# Substitutions in an antibody Fv against PqqD

The target is coenzyme PQQ synthesis protein D (PqqD) from Actinomycetes: METFLRSELELAVTEYGAVLLDLRDGQYWQLSRTAARVVQALRDGRGRDGAVADLTSHFDVAVERARQDVDTLLDELRSAGLAVR

The starting binder is an antibody Fv: VH: EVQLQESGPSLVKPSQTLSLTCSVTGDSITSDIWSWIRKFPGNKLEYMGYIFLRGSSSYHPSLKSRISITRDTSKNQYYLQLNSVTTEDTATYYCASILKLVWGAGTTVTVSS VL: DIVLTQSPATLSVTPGDSVSLSCRASQSVSSFLHWYQQKSHESPRLLIKYASTLESGIPSRFSGSGSGTDFTLSINSVETEDFGMYFCQQNYSGRPTFGGGTKLEIK

Numbering runs sequentially along each chain, without an antibody numbering scheme. Binder residues are marked heavy or light, and all others belong to the target.

The site includes strand residues V19, L21 and G26 to L31, with T14, Y16, L23 and D25 in nearby loops. At the start, heavy CDR2 lies against L21, G26 and Y28, and heavy R54 forms a salt bridge with E10. Heavy L99, in CDR3, meets T14, V19 and Q30. Light CDR3 runs alongside Y28 to Q30, forming hydrogen bonds from backbone to backbone.

No binding has been measured; all structures and outcomes here are computed predictions. Each variant is compared with its parent, the best design so far.

## Heavy I33L/S56D/I98H with light S93D

Combining heavy I33L/S56D/I98H with light S93D leaves predicted binding about unchanged. Heavy H98 gains a hydrogen bond and packing with Y28, and light D93 adds a backbone-mediated bond to Y28 while staying against W29. However, heavy position 33 loses V19, and light P96 loosens from Y28. Gains and losses may cancel, and the starting design remains the parent.

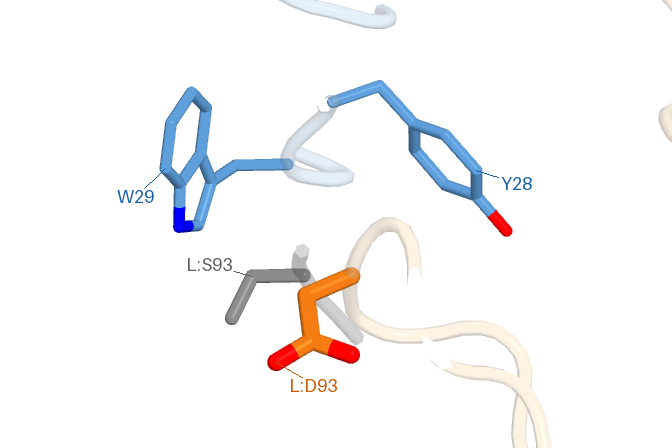
Light S93D beside target Y28 and W29, with the old side chain gray, the new one orange and target residues blue. Each close-up shows one of several predicted models, with close polar atoms joined by dashes; only those that persist from model to model count as bonds in the text.

## Heavy I98F

Heavy I98F scores about level with the parent. The phenylalanine rests against Y28, which isoleucine only grazes, but heavy I33 loses Y28, heavy L99 loses V19, and light N91 gives up a hydrogen bond to Q30. The larger ring seems to redistribute contact without net benefit and is not kept.

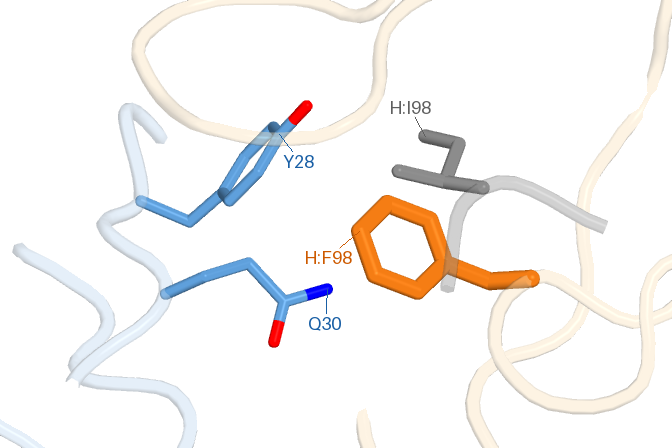
Heavy I98F with target Y28 and Q30.

## Heavy S58N

Heavy S58N is predicted to boost binding, and this variant becomes the parent. Serine at this CDR2 position touches G26 and hydrogen-bonds to its backbone, whereas the longer asparagine only brushes D25 and Q27. Elsewhere, light G94 gains a backbone hydrogen bond to Y28 as light N91 loses one. These contacts do not readily explain the improvement.

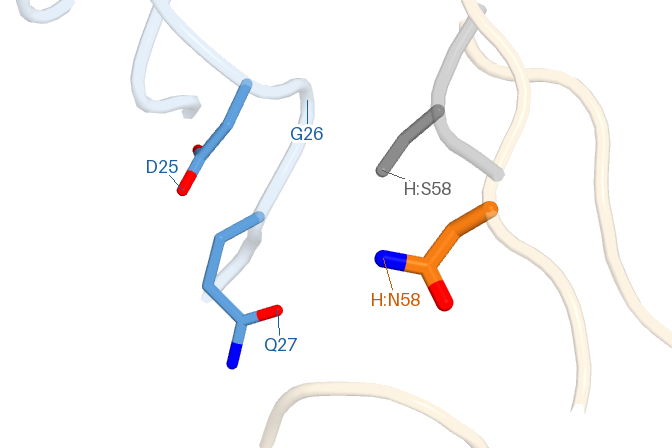
Heavy S58N near target D25, G26 and Q27.

## Heavy I33K

With heavy I33K, in CDR1, the design scores below the parent. Both side chains contact Y28, while the salt bridge between heavy R54 and E10 disappears. One plausible cost is placing a charge beside a largely hydrophobic patch, where lysine would shed water with little compensation. Isoleucine stays.

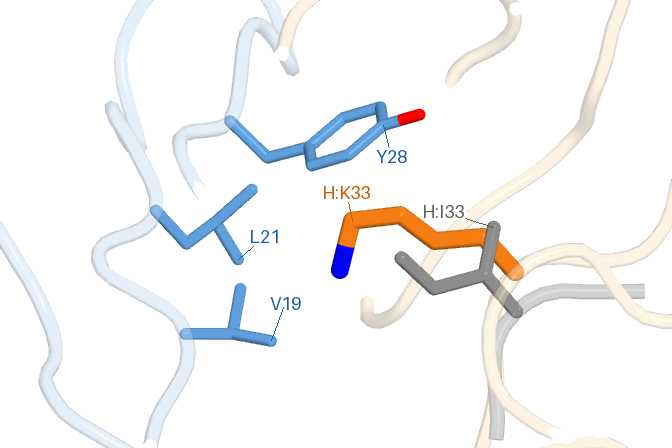
Heavy I33K with target V19, L21 and Y28.

## Light P96F

Light P96F is predicted to diminish binding and is dropped. Phenylalanine makes no more contact with Y28 than the marginal touch of proline, and nearby light G94 loses a backbone hydrogen bond to that residue. The bulky ring may disturb how light CDR3 lies along the target strand.

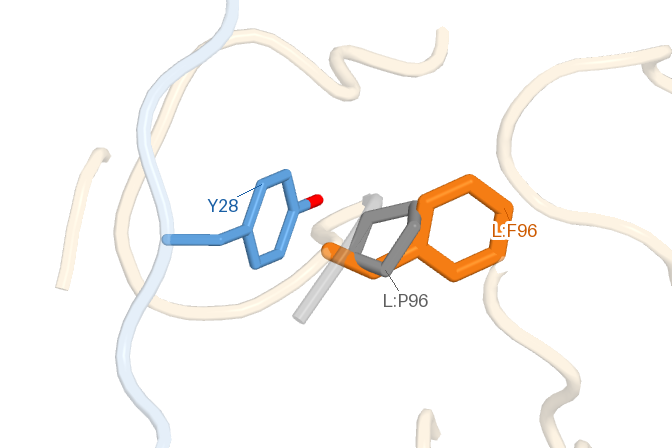
Light P96F next to target Y28.

## Heavy L99I with light Y50N/G94A/P96A

The variant carrying heavy L99I and light Y50N/G94A/P96A scores below the parent. Heavy position 99 trades Q30 for T14 and V19, and light N50 loses the contact that tyrosine makes with Y16. Light A94 exchanges a hydrogen bond to Y28 for packing, while light A96 remains peripheral. Losing the aromatic contact could matter, but no single substitution can be blamed, and none is kept.

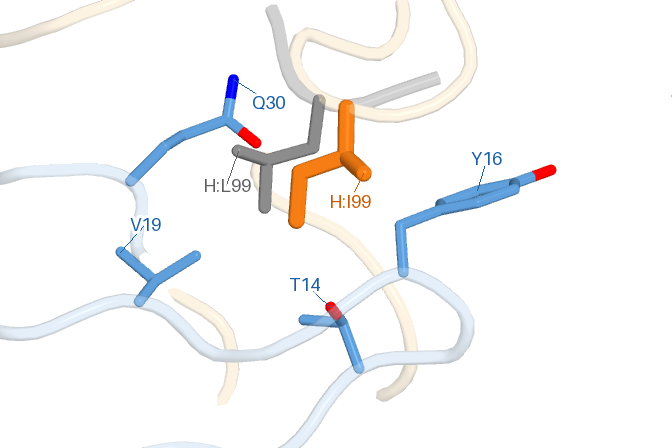
Heavy L99I among target T14, Y16, V19 and Q30.

## Light G94T

Light G94T makes little difference to predicted binding, so the parent keeps glycine. Threonine preserves the backbone pairing with Y28 and adds contact with Q27, though another hydrogen bond to Y28 gives way to one from light N91. There appears to be room for a small side chain here, but little reward.

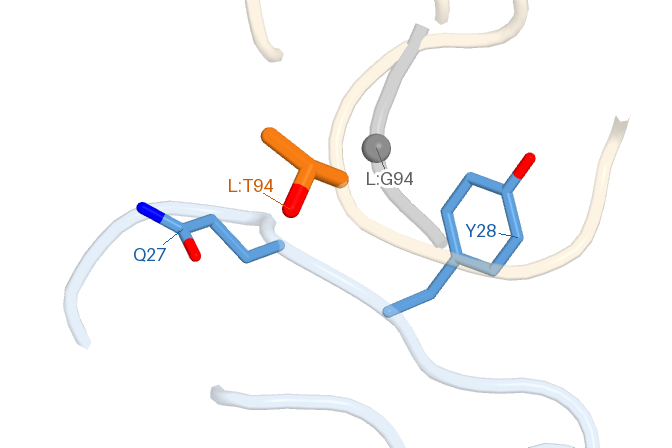
Light G94T alongside target Q27 and Y28.

## Heavy L99H

Heavy L99H scores far below the parent and is discarded. Leucine lies against Q30, whereas histidine contacts T14 instead. That shift alone hardly accounts for so large a drop. A rigid, polar ring may be a poor fit for a space between the target's strands and loops that accommodates aliphatic leucine.

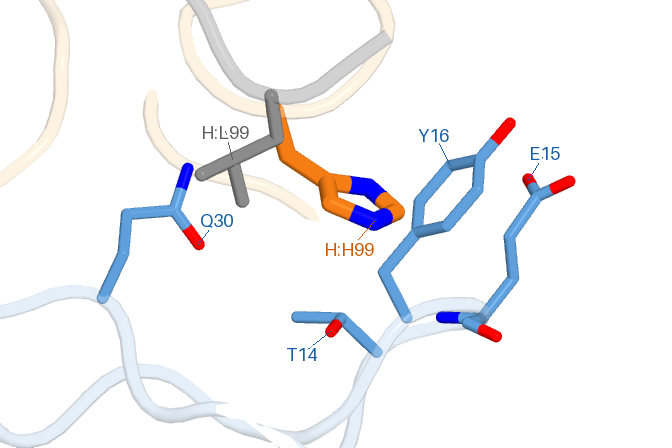
Heavy L99H with target T14, E15, Y16 and Q30.

## Heavy R54F with light F32W/S93V/G94S

Together, heavy R54F and light F32W/S93V/G94S score on a par with the parent, which stays in place. Heavy F54 gives up the E10 salt bridge and finds no stable partner. Light W32 keeps Q30 and trades L31 for Y16, light V93 still meets W29, and light S94 adds packing with Q27 and Y28. Either the salt bridge contributes little or the other changes offset its loss.

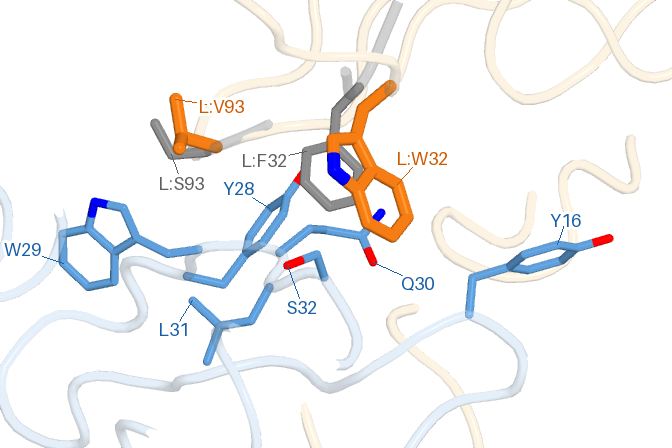
Light F32W/S93V with target Y16 and Y28 through S32.

## Light F32R

For light F32R, the prediction is diminished binding. Phenylalanine in this CDR1 position covers Q30 and L31, but arginine retains only Q30, and light Y50 loses Y16 as well. New contacts from heavy CDR2 do not rescue the variant. A flat aromatic face probably suits this surface better than a flexible, charged chain, and phenylalanine stays.

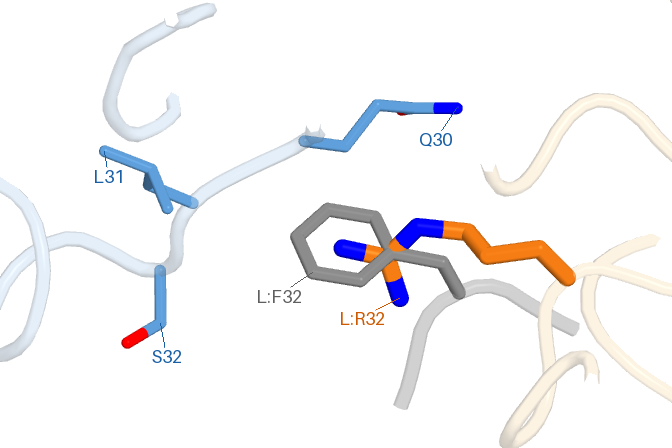
Light F32R beside target Q30, L31 and S32.

## Heavy S56L/I98V with light Y92V/P96V

Heavy S56L/I98V combined with light Y92V/P96V scores above the parent, and all four substitutions are carried forward. Heavy L56 reaches L23 and G26, where serine has no lasting contact. Nearby, heavy Y50 settles against G26 and heavy N58 hydrogen-bonds to the D25 backbone.

Heavy V98 draws back from Y28, and light V96 only skims it. Light V92 keeps the backbone bond to Q30, which needs no particular side chain. The added hydrophobic contact at L23 is an attractive explanation, but this variant does not isolate it.

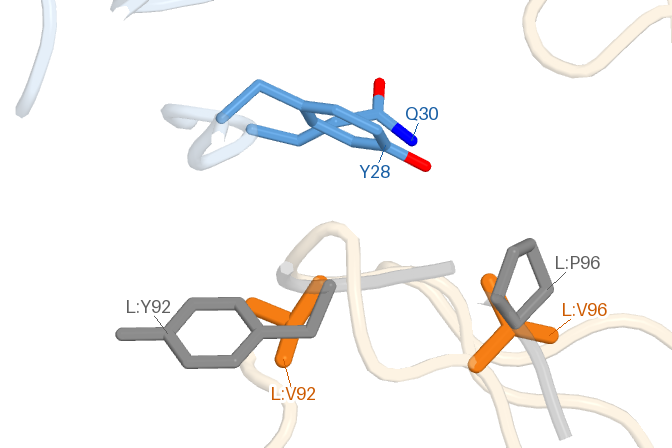
Light Y92V/P96V with target Y28 and Q30.

## Light S93G

Light S93G is predicted to diminish binding relative to the new parent and is not kept. Serine rests against W29, while glycine, lacking a side chain, makes only glancing contact with Y28 and W29. Lost packing against the indole ring is a likely cause, perhaps together with a more flexible loop.

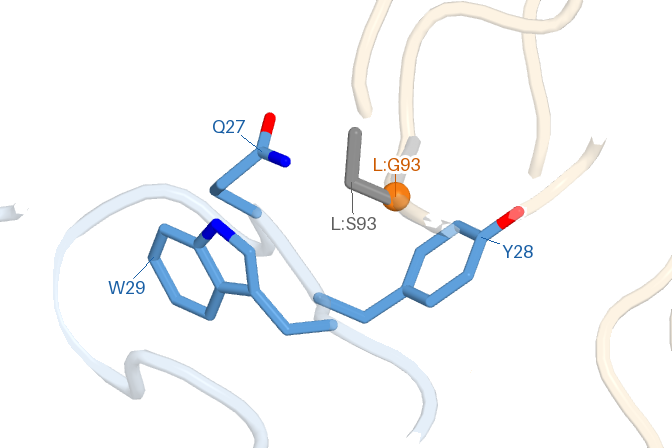
Light S93G near target Q27, Y28 and W29.

## Heavy L53F with light V92A/S93T

Predicted binding holds steady with heavy L53F and light V92A/S93T, so the parent is unchanged. Heavy F53 keeps L21 but loses E10. Light A92 preserves the backbone bond to Q30, and light T93 maintains contact with W29. The main interactions of light CDR3 survive, which may explain the even result.

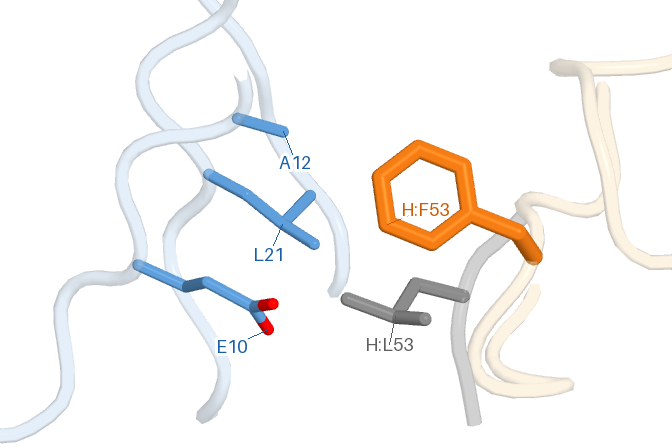
Heavy L53F with target E10, A12 and L21.

## Heavy L53P/S57A with light S93T

Heavy L53P/S57A with light S93T is predicted to boost binding, making this variant the parent. Heavy P53 gives up the contacts of leucine with E10 and L21, heavy A57 remains at the fringe of D25, and light T93 stays against W29. Heavy I33 also loses Y28.

The contacts offer no explanation for the gain. Proline might favor a useful CDR2 shape, but its effect cannot be separated from the other substitutions.

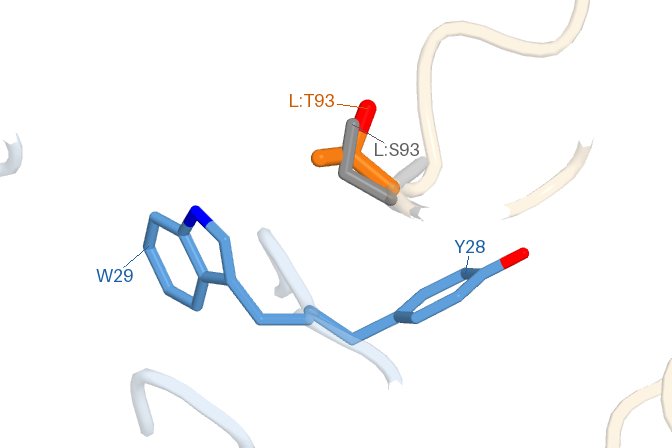
Light S93T beside target Y28 and W29.

## Light T53L

Light T53L scores about the same as the parent and is not adopted. Leucine in this CDR2 position lies against Y16, which threonine scarcely reaches. Extra contact with this target loop apparently adds little.

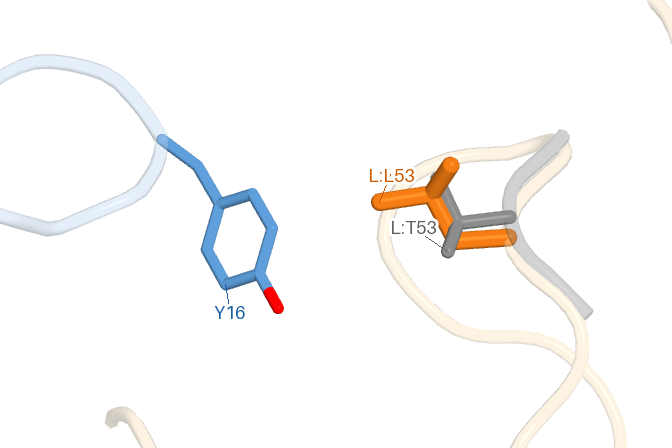
Light T53L next to target Y16.

## Heavy L56Y

Heavy L56Y brings no clear change in predicted binding. Leucine contacts L23, D25 and G26, whereas tyrosine contacts L21 and L23. Both offer a sizable nonpolar surface to L23, which may be why they perform alike. The parent keeps leucine.

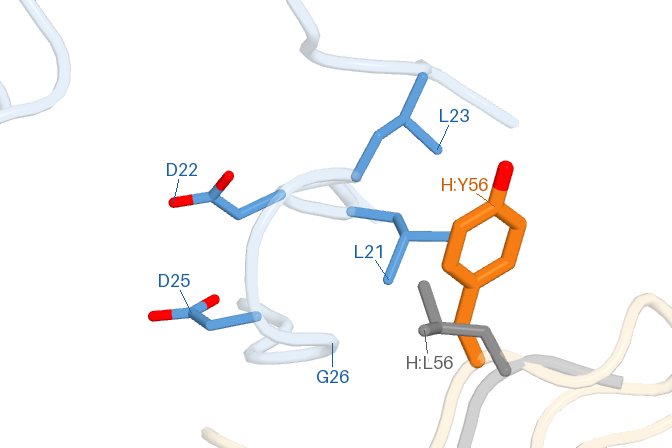
Heavy L56Y among target L21, D22, L23, D25 and G26.

## Heavy R54Q/L99M with light F32W/T93A

With heavy R54Q/L99M and light F32W/T93A, the design scores below the parent and is set aside. Heavy Q54 gains L23, heavy M99 adds V19, and light W32 and light A93 keep their predecessors' partners. However, light N91 loses its hydrogen bonds to Q30. That polar loss may outweigh the added packing, although which substitution causes it is unresolved.

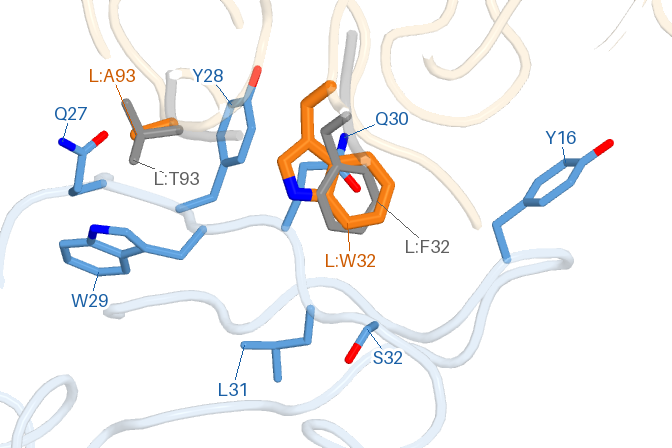
Light F32W/T93A with target Y16 and Q27 through S32.

## Heavy R54Q

On its own, heavy R54Q scores level with the parent and is not carried forward. Arginine by now only grazes E10 and L23, and glutamine is similarly marginal at E10 and L21. The previous variant's decline therefore probably comes from its other substitutions or their combination.

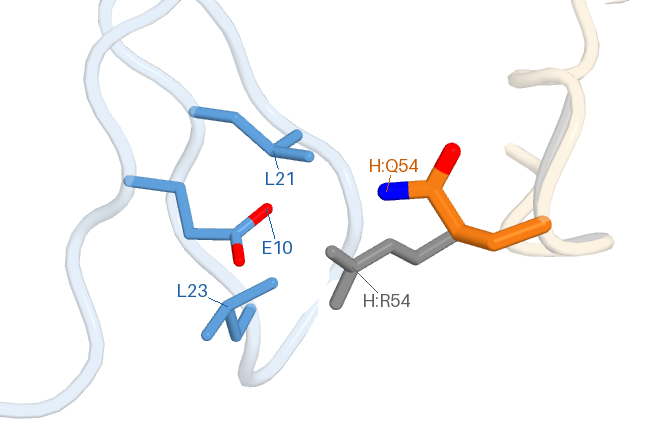
Heavy R54Q near target E10, L21 and L23.

## The final design

The best design carries heavy L53P/S56L/S57A/S58N/I98V and light Y92V/S93T/P96V. It scores far above the starting Fv, and its interface is predicted with confidence.

Its sequence is: VH: EVQLQESGPSLVKPSQTLSLTCSVTGDSITSDIWSWIRKFPGNKLEYMGYIFPRGLANYHPSLKSRISITRDTSKNQYYLQLNSVTTEDTATYYCASVLKLVWGAGTTVTVSS VL: DIVLTQSPATLSVTPGDSVSLSCRASQSVSSFLHWYQQKSHESPRLLIKYASTLESGIPSRFSGSGSGTDFTLSINSVETEDFGMYFCQQNVTGRVTFGGGTKLEIK

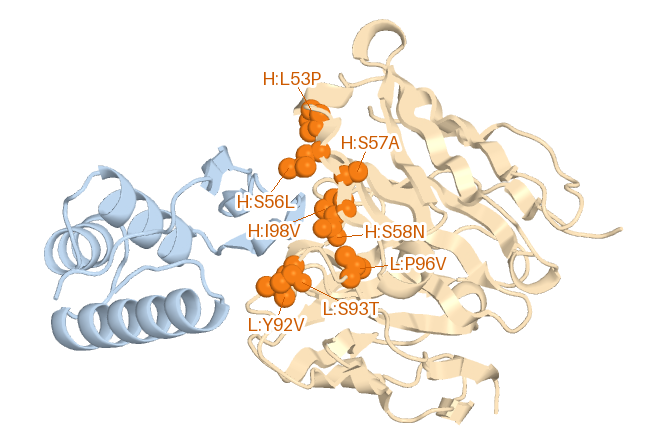
The whole final complex, with the target pale blue, the binder pale orange and side chains that differ from the start as orange spheres.

## What this target wants from a binder

The predictions favor a light CDR3 paired with the target strand: light V92 and light G94 bond through their backbones to Q30 and Y28, and light N91 adds hydrogen bonding to Q30. Light positions 92 and 94 tolerate some variation, while light position 93 favors a small side chain, such as serine or threonine, against W29. Aromatic residues flank this pairing, with light F32 over Q30 to S32 and light Y50 against Y16.

On the heavy chain, the favored design places aromatic heavy Y50 and heavy F52 around Y28, though neither is varied here. It has a large hydrophobic residue at heavy position 56 against L23, asparagine at heavy position 58 by the D25 backbone, and leucine at heavy position 99 beside T14. A charge at heavy position 54 appears dispensable.

The predictions disfavor histidine at heavy position 99 most strongly, and also lysine at heavy position 33, arginine at light position 32, glycine at light position 93 and phenylalanine at light position 96. Added contact alone often leaves predicted binding unchanged, so it seems a poor trade for the hydrogen bonds along the strand.